# Substitutions in a minibinder against ribosomal RNA methyltransferase H

The target was ribosomal RNA large subunit methyltransferase H from the Terrabacteria group: MLRITIFAVGKLKEQFWKDAVAEYLKRLGGYAKIEVRELPDSNAEKEASALLSALPERGPIILMDIRGKETSSEGLAQKIDNYALNSDSHISFIIGGSDGVTKEVKQRATERISFGPITLPHNLARVVLLEQIYRAFKIIRHEPYHK

The starting design was a 71-residue minibinder: SEEEEKEEEERLVKKLRKISRKVIKNPKSSKTAKKLARFVIGIVDFFEANKFPILEDLYFLLKLLDEEKNA

Structure prediction before any mutation:
């Protein structure tokens, strides 16, 4: 089963964000072994050290970056499907801190993508990413939307 | 059909905005409910700007708003 880890800087500040994340993780459990790893919110240098230590040695690392390549839901689905076809069994996503990420983290990333030119608050960005991954699996599997 | 889903998405977007605005303007709404309502408007604006199909997410957001409004 495909593994997906989201490395996110900072903690969810409200219970409704925690509930939203939990809901999407539950929905995704039928498609992938998925988890969110929270890293301490700090300065960019400490955040980079924690990220680089936590990232897997192998597999694609996708950095969420407003200046990255703009990617549609269909585009994300194709990326995930292509990685799975190429025997990449562990896909990592990074949501950096408010000051972005360091050059070292950018160099470690396999690619940098965005969902549009709009900067999102970090808690919202995490929920949106999970929703888009769920949407991507619905597209890959040709499944109707729930309800 | 895909057309029916898009029409329902448009209807739900309007409903979510309407409910969220009512929550924000209501002095009896909790601080947490107002924060959620403001974030729901942000989510809906983001989805509309990026034209993502989001029907399941709109139902989920409506559920969260209802739960928090009544908490």
């Amino acid at each position: 089963m495909l593994r997906i880890t989201i490395f996110a800087v900072g903690k969810l500040k409200e219970q409704f964000w925690k509930d939203a994340v939990a809901e999407y993780l539950k929905r995704l459990g039928g498609y992938a072994k998925i988890e969110v790893r929270e890293l301490p919110d700090s300065n960019a240098e400490k955040e980079a050290s924690a990220l680089l230590s936590a990232l897997p040695e192998r597999g694609p690392i996708i950095l969420m970056d407003i200046r990255g390549k703009e990617t549609s839901s269909e585009g994300l689905a194709q990326k995930i499907d292509n990685y799975a076809l190429n025997s990449d069994s562990h896909i990592s996503f990074i949501i950096g801190g408010s000051d972005g990420v360091t050059k070292e983290v950018k160099q470690r990333a396999t690619e940098r993508i965005s969902f549009g030119p709009i900067t999102l608050p970090h808690n919202l960005a995490r929920v949106v990413l999970l929703e888009q991954i769920y949407r991507a699996f619905k597209i890959i599997r040709h499944e109707p939307y729930h309800k | 059909s895909e057309e029916e889903e898009k029409e329902e998405e448009e209807r739900l977007v309007k409903k979510l905005r309407k409910i969220s605005r009512k929550v924000i303007k209501n002095p009896k709404s909790s601080k947490t409910a107002k924060k959620l309502a403001r974030f729901v408007i942000g989510i809906v604006d983001f989805f509309e700007a990026n034209k993502f199909p989001i029907l399941e997410d709109l139902y989920f957001l409506l559920k969260l708003l209802d739960e928090e409004k009544n908490a």

The site on the target combined a largely helical stretch from E14 to R27, helical residues from L124 to R135, and nearby residues including S73, F115 and Y145. It offered nonpolar side chains, such as F16, W17 and L124, alongside charged ones, such as D19, R27 and R135.

All structures were computed, and effects on binding were inferred from those models rather than measured. Each candidate carried substitutions in the binder and was compared with the parent sequence, the best design up to that point.

## L36T and F52L

Combining L36T in helix 2 with F52L in the following loop was predicted to impair binding. Neither this candidate nor the starting design could be placed reliably on the target, so contacts offered no explanation. The starting design remained the parent sequence.

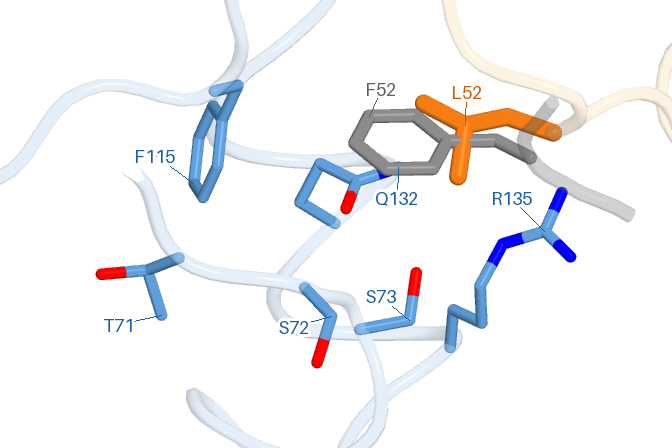
F52L near target S73, Q132 and R135, with the old side chain in gray, the new one in orange and target residues in blue. Throughout, dashed lines are the polar contacts of just the one model drawn; the text counts only contacts that most of the models share.

## F52Q, E67K and E68Y

F52Q in the loop, with E67K and E68Y in helix 3, was predicted to improve binding greatly. The binder now adopted a well-defined position. Its Q52 formed hydrogen bonds to target S73 and Q132, which a phenylalanine side chain cannot do, and lay against target R135 with a backbone hydrogen bond.

Binder K67 formed a salt bridge with target D19, while binder Y68 rested against target Q15, F16 and D19 and hydrogen-bonded to that aspartate. Replacing two glutamates near an acidic residue plausibly turned repulsion into attraction, although no substitution was tested alone. All three were carried forward.

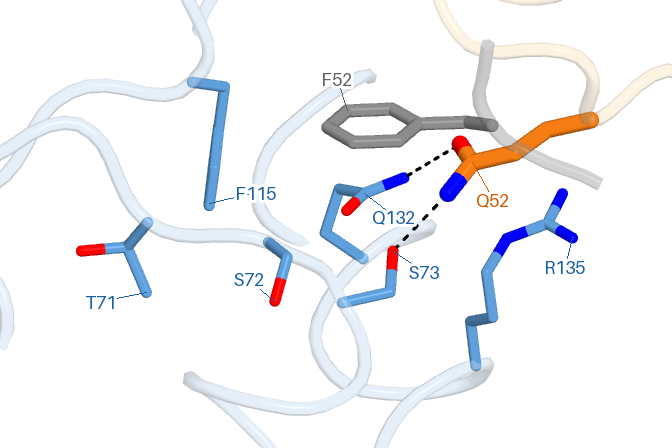
F52Q beside target S73, Q132 and R135.

## K35E and D57T

The candidate with K35E in helix 2 and D57T in helix 3 was predicted to impair binding severely. In the parent sequence, K35 formed a salt bridge with target E14, and D57 paired with target R27 and R135 while hydrogen-bonding to target Y24 and Y145. The candidate had no reliable placement and was dropped. Charge reversal at 35, disruption of the network at 57, or both could have been responsible.

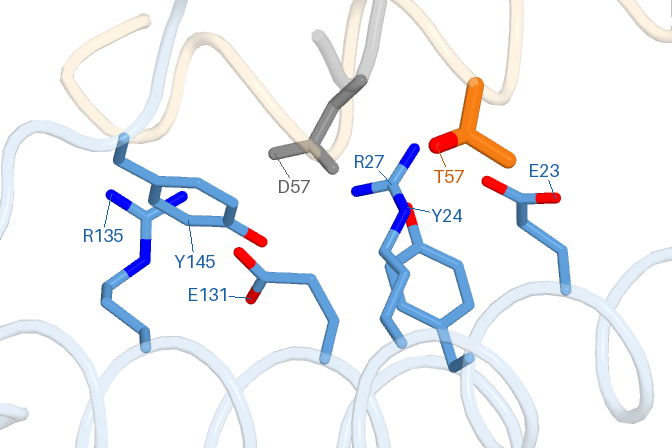
D57T laid onto the parent sequence's pose, near target Y24, R27, R135 and Y145.

## E5D and F39L

E5D in helix 1 and F39L in helix 2 were predicted to impair binding and were not kept. Position 5 made no consistent contact in either form. Binder F39 had spanned target F16, W17, A20, L124 and V127, whereas leucine reached only F16 and W17. The smaller side chain probably left this nonpolar patch underfilled.

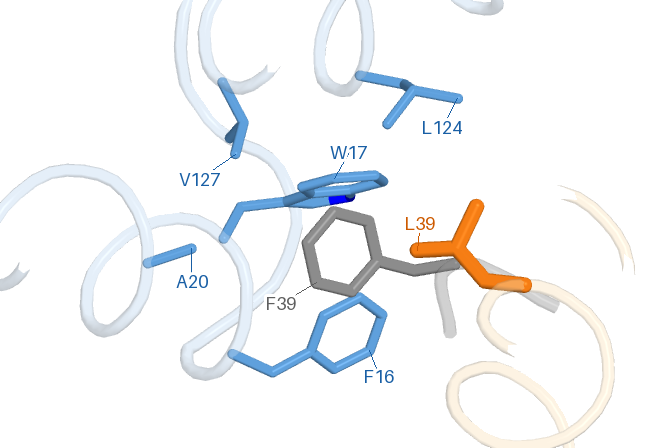
F39L among target F16, W17, A20, L124 and V127.

## I43V and E56Y

Together, I43V in helix 2 and E56Y in helix 3 were predicted to impair binding greatly. Valine, one carbon smaller, only grazed target L124, against which isoleucine had packed. Binder E56 had made a salt bridge to target R27 and a hydrogen bond to target Y134; tyrosine instead lay against target H146 and K147. Either loss may have mattered, and the parent sequence stood.

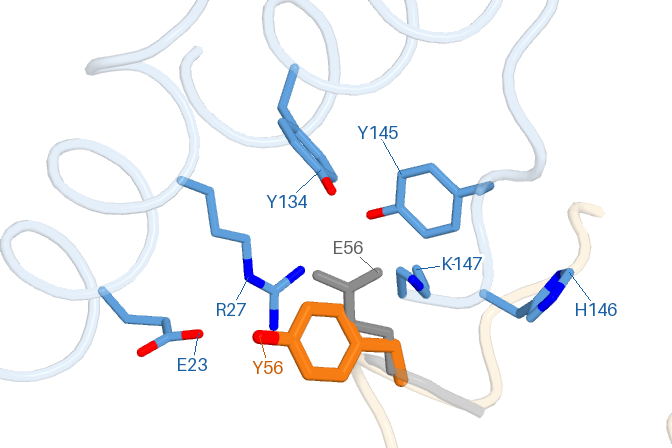
E56Y near target R27, Y134, H146 and K147.

## E5Q and F46L

Pairing E5Q with F46L in helix 2 was predicted to impair binding. Binder Q5 merely brushed target Y145. The ring of binder F46 had contacted target F115, V128 and Q132, but leucine retained only V128, suggesting that the ring's breadth was useful. Neither substitution was retained.

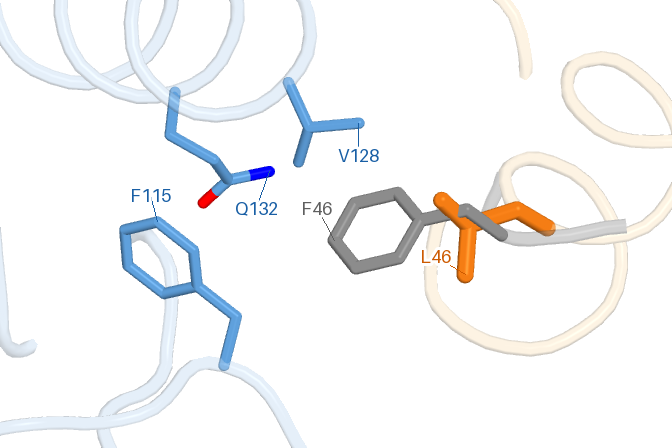
F46L beside target F115, V128 and Q132.

## E5L and T32R

E5L with T32R in helix 2 was predicted to impair binding and was set aside. Binder L5 made only glancing contact with target H146. At binder position 32, arginine replaced threonine's hydrogen bond and packing against target E14 with a salt bridge, and still contacted target F16. These contacts did not clearly explain the result, a reminder that a new ion pair need not be a net gain.

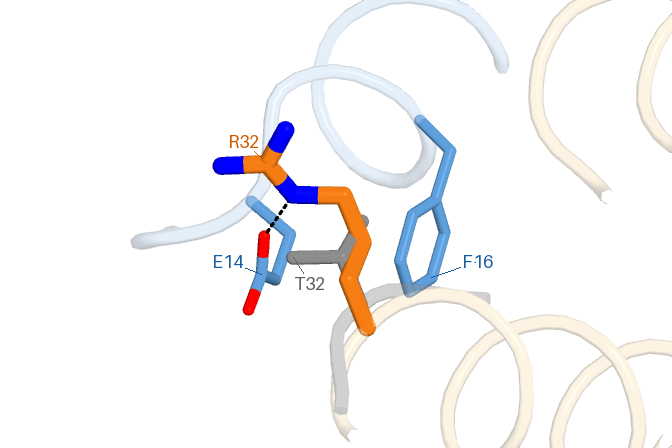
T32R beside target E14 and F16.

## E56V and L64R

Two helix 3 substitutions, E56V and L64R, were predicted to impair binding severely. The candidate could not be positioned with confidence and was discarded. Valine could not reproduce the bonds from the glutamate side chain to target R27 and Y134. Binder L64 had only lightly touched target F16, D19 and A20, but a long, charged arginine may have been hard to accommodate there.

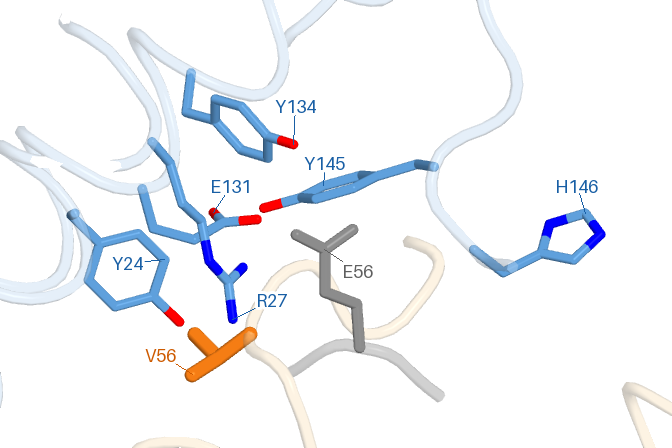
E56V laid onto the parent sequence's pose, near target R27, Y134 and Y145.

## E5K and Q52R

Introducing E5K and Q52R was predicted to impair binding. Position 5 still had no lasting contact. Arginine at 52 lost glutamine's hydrogen bonds and scarcely met target R135, although binder K51 picked up a bond to target S73. A neutral amide probably suited the neighborhood of a target arginine better than another positive charge. The parent sequence was unchanged.

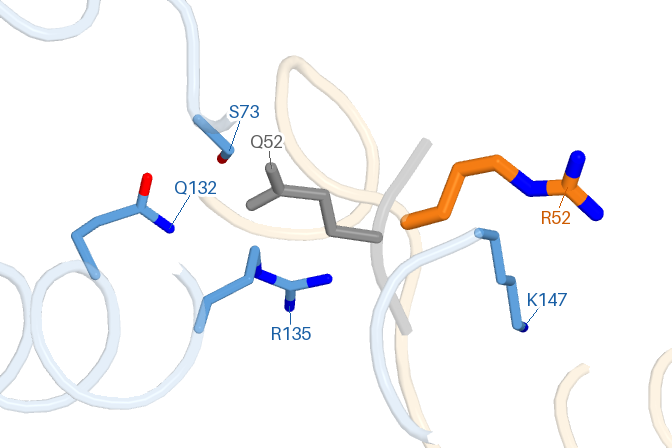
Q52R near target S73, Q132 and R135.

## E56V, K67N and Y68F

E56V, K67N and Y68F were jointly predicted to impair binding greatly and were rejected. No dependable pose emerged. The substitutions removed the charges that had paired with target R27 and D19, along with the tyrosine hydroxyl. Both candidates containing E56V had lost their placement, which implicated that substitution without isolating it.

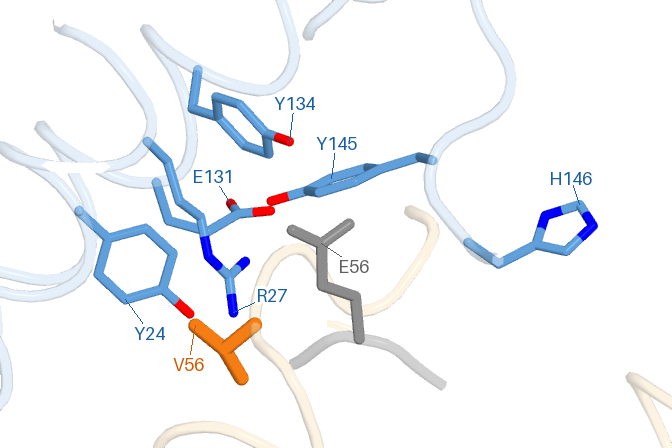
E56V superimposed on the parent sequence's pose, with target Y24, R27, Y134 and Y145.

## T32V, F47L and Q52L

The combination of T32V, F47L and Q52L was predicted to impair binding strongly. Valine at 32 lacked a hydroxyl and lost the hydrogen bond to target E14. Leucine at 47, in helix 2, gave up phenylalanine's packing against target E131. Leucine at 52 kept the backbone hydrogen bond to target R135 but lost the bonds to target S73 and Q132. These losses may have added up, and none of the substitutions was kept.

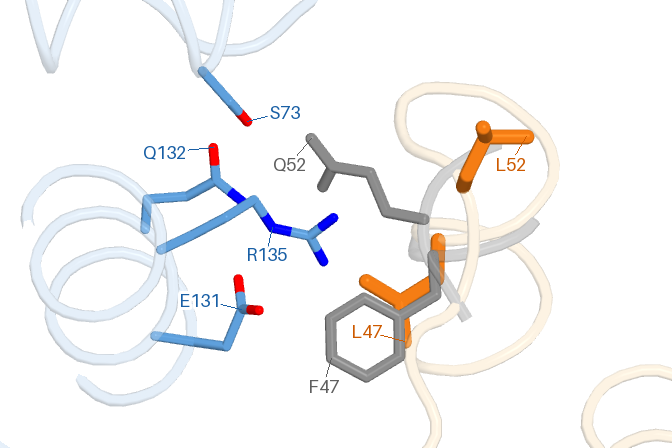
Q52L and F47L near target S73, E131, Q132 and R135.

## K35I, I54M and F60I

K35I, the loop substitution I54M, and F60I in helix 3 were predicted to impair binding severely. Binder I35 lost the salt bridge to target E14, and binder M54 lost contact with target Y145. Position 60 shifted from target A20, E23 and Y24 to E23, Y24 and R27. The unchanged binder F39 also withdrew from target F16, A20 and V127, suggesting a wider disturbance of packing. The parent sequence was retained.

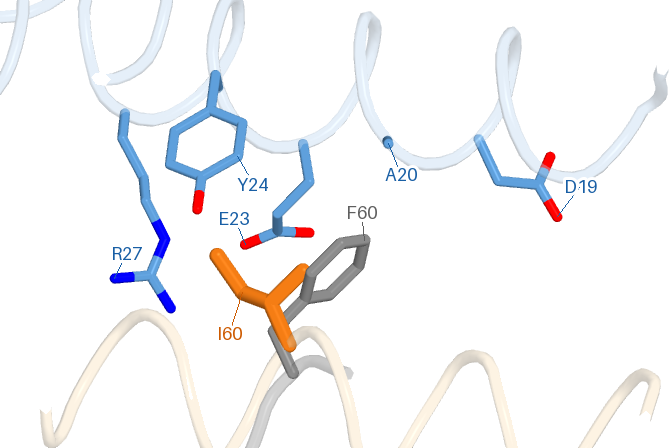
F60I beside target A20, E23, Y24 and R27.

## F39W and F46L

F39W together with F46L was predicted to impair binding greatly and was dropped. Tryptophan contacted target F16, W17 and P121 but missed A20, L124 and V127, which phenylalanine had reached. Binder L46 only skimmed target I118 and L120. F46L had done less harm alongside E5Q, so the bulky indole probably added a misfit of its own.

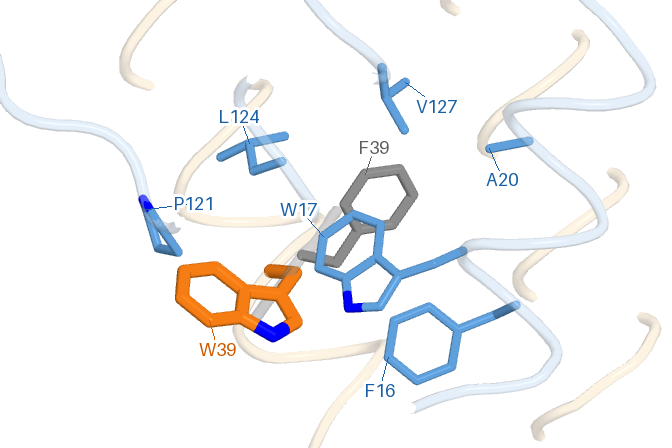
F39W among target F16, W17, P121, L124 and V127.

## F47Y and D57T

The F47Y and D57T candidate was predicted to impair binding strongly. The binder shifted on the target, and its Y47 found no stable partner to replace phenylalanine's contact with target E131. Binder T57 hydrogen-bonded to target Y24 and E131 but lacked aspartate's links to target R27, R135 and Y145. Either the added hydroxyl at 47 or the branched side chain at 57 could have prompted the shift. Neither was carried forward.

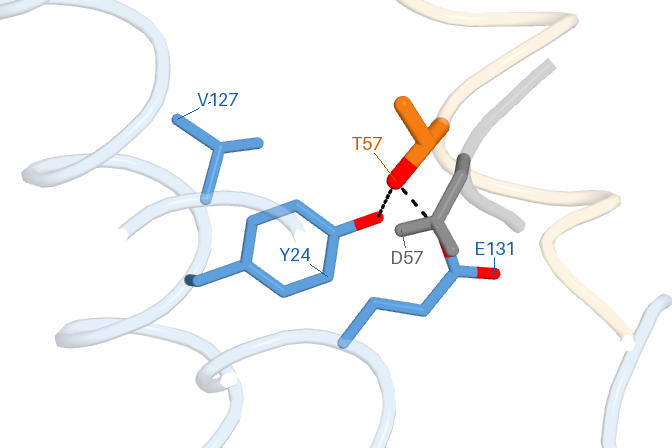
D57T near target Y24, V127 and E131, with the old binder laid onto the new pose.

## L36A and I54S

L36A and I54S were predicted to improve binding. Both smaller residues kept their partners, target F16 for position 36 and target Y145 for position 54. Elsewhere, binder I43 gained contact with target V127, while binder T32 lost contact with target F16. Reduced bulk may have let helix 2 settle more favorably, though the separate contributions were unresolved. This candidate became the parent sequence.

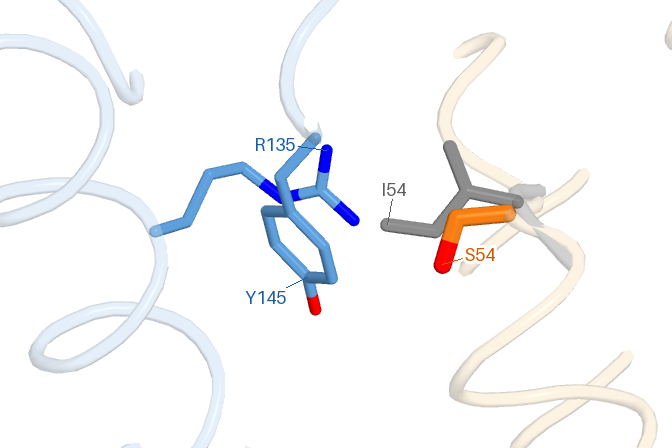
I54S near target R135 and Y145.

## I43M and P53D

Adding I43M and the loop substitution P53D was predicted to improve binding, and both entered the parent sequence. Methionine lay against target L124 and V127, as isoleucine had, and position 53 had no persistent contact before or after. Binder T32 gained packing against target E14. These similar contacts left the gain largely unexplained; a better fit by flexible methionine or a change in loop geometry was possible.

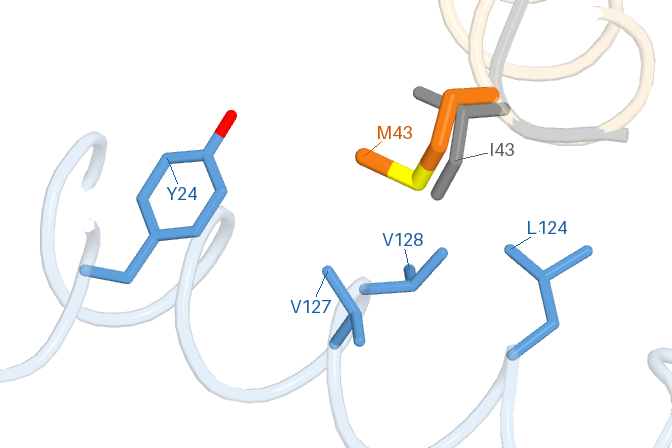
I43M among target Y24, L124, V127 and V128.

## T32I and D57N

T32I with D57N was predicted to leave binding about the same, so the parent sequence stood. Isoleucine lost threonine's hydrogen bond to target E14. Asparagine gave up aspartate's salt bridges but hydrogen-bonded to target Y24, R27, E131 and Y145, and no longer placed a negative charge beside E131. Position 57 thus appeared to tolerate a neutral residue of similar shape, although the two substitutions might have offset each other.

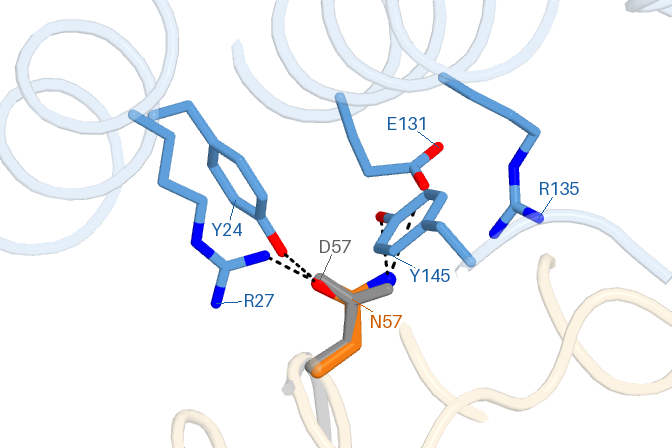
D57N among target Y24, R27, E131, R135 and Y145.

## The design with L36A, I43M, F52Q, P53D, I54S, E67K and E68Y

The best design overall, predicted to bind far better than the start, had this sequence: SEEEEKEEEERLVKKLRKISRKVIKNPKSSKTAKKAARFVIGMVDFFEANKQDSLEDLYFLLKLLDKYKNA

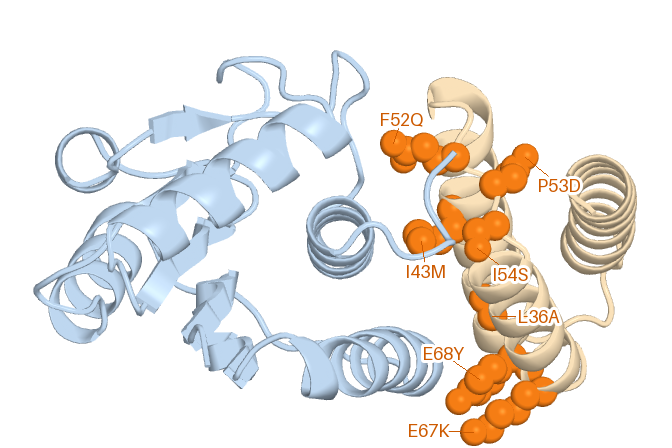
The whole final complex, with the target in pale blue, the binder in pale orange and side chains that differ from the start as orange spheres.

## What the predictions favored in a binder

Because substitutions were made in groups, preferences at single positions remained inferences. The predictions favored a nonpolar face on binder helix 2, with phenylalanine at 39 spanning target F16, W17, A20, L124 and V127, methionine at 43 against target L124 and V127, and phenylalanine at 46 against target F115 and V128. Binder F47 and F60 extended this packing, while small residues sufficed at 36 and 54.

Around that face, the models favored matched polar groups. Binder T32 and K35 met target E14, and binder K67 and Y68 met target D19. Glutamine at 52 linked target S73, Q132 and R135, while glutamate at 56 engaged target R27 and Y134. Aspartate, or possibly asparagine, at 57 connected target Y24, R27 and Y145.

The predictions disfavored candidates that shrank or enlarged the interface phenylalanines, removed the charges at 35 or 56, replaced the amide at 52, or introduced threonine at 57 or arginine at 32 or 64. Binder position 5 hardly reached the target and offered no evident gain.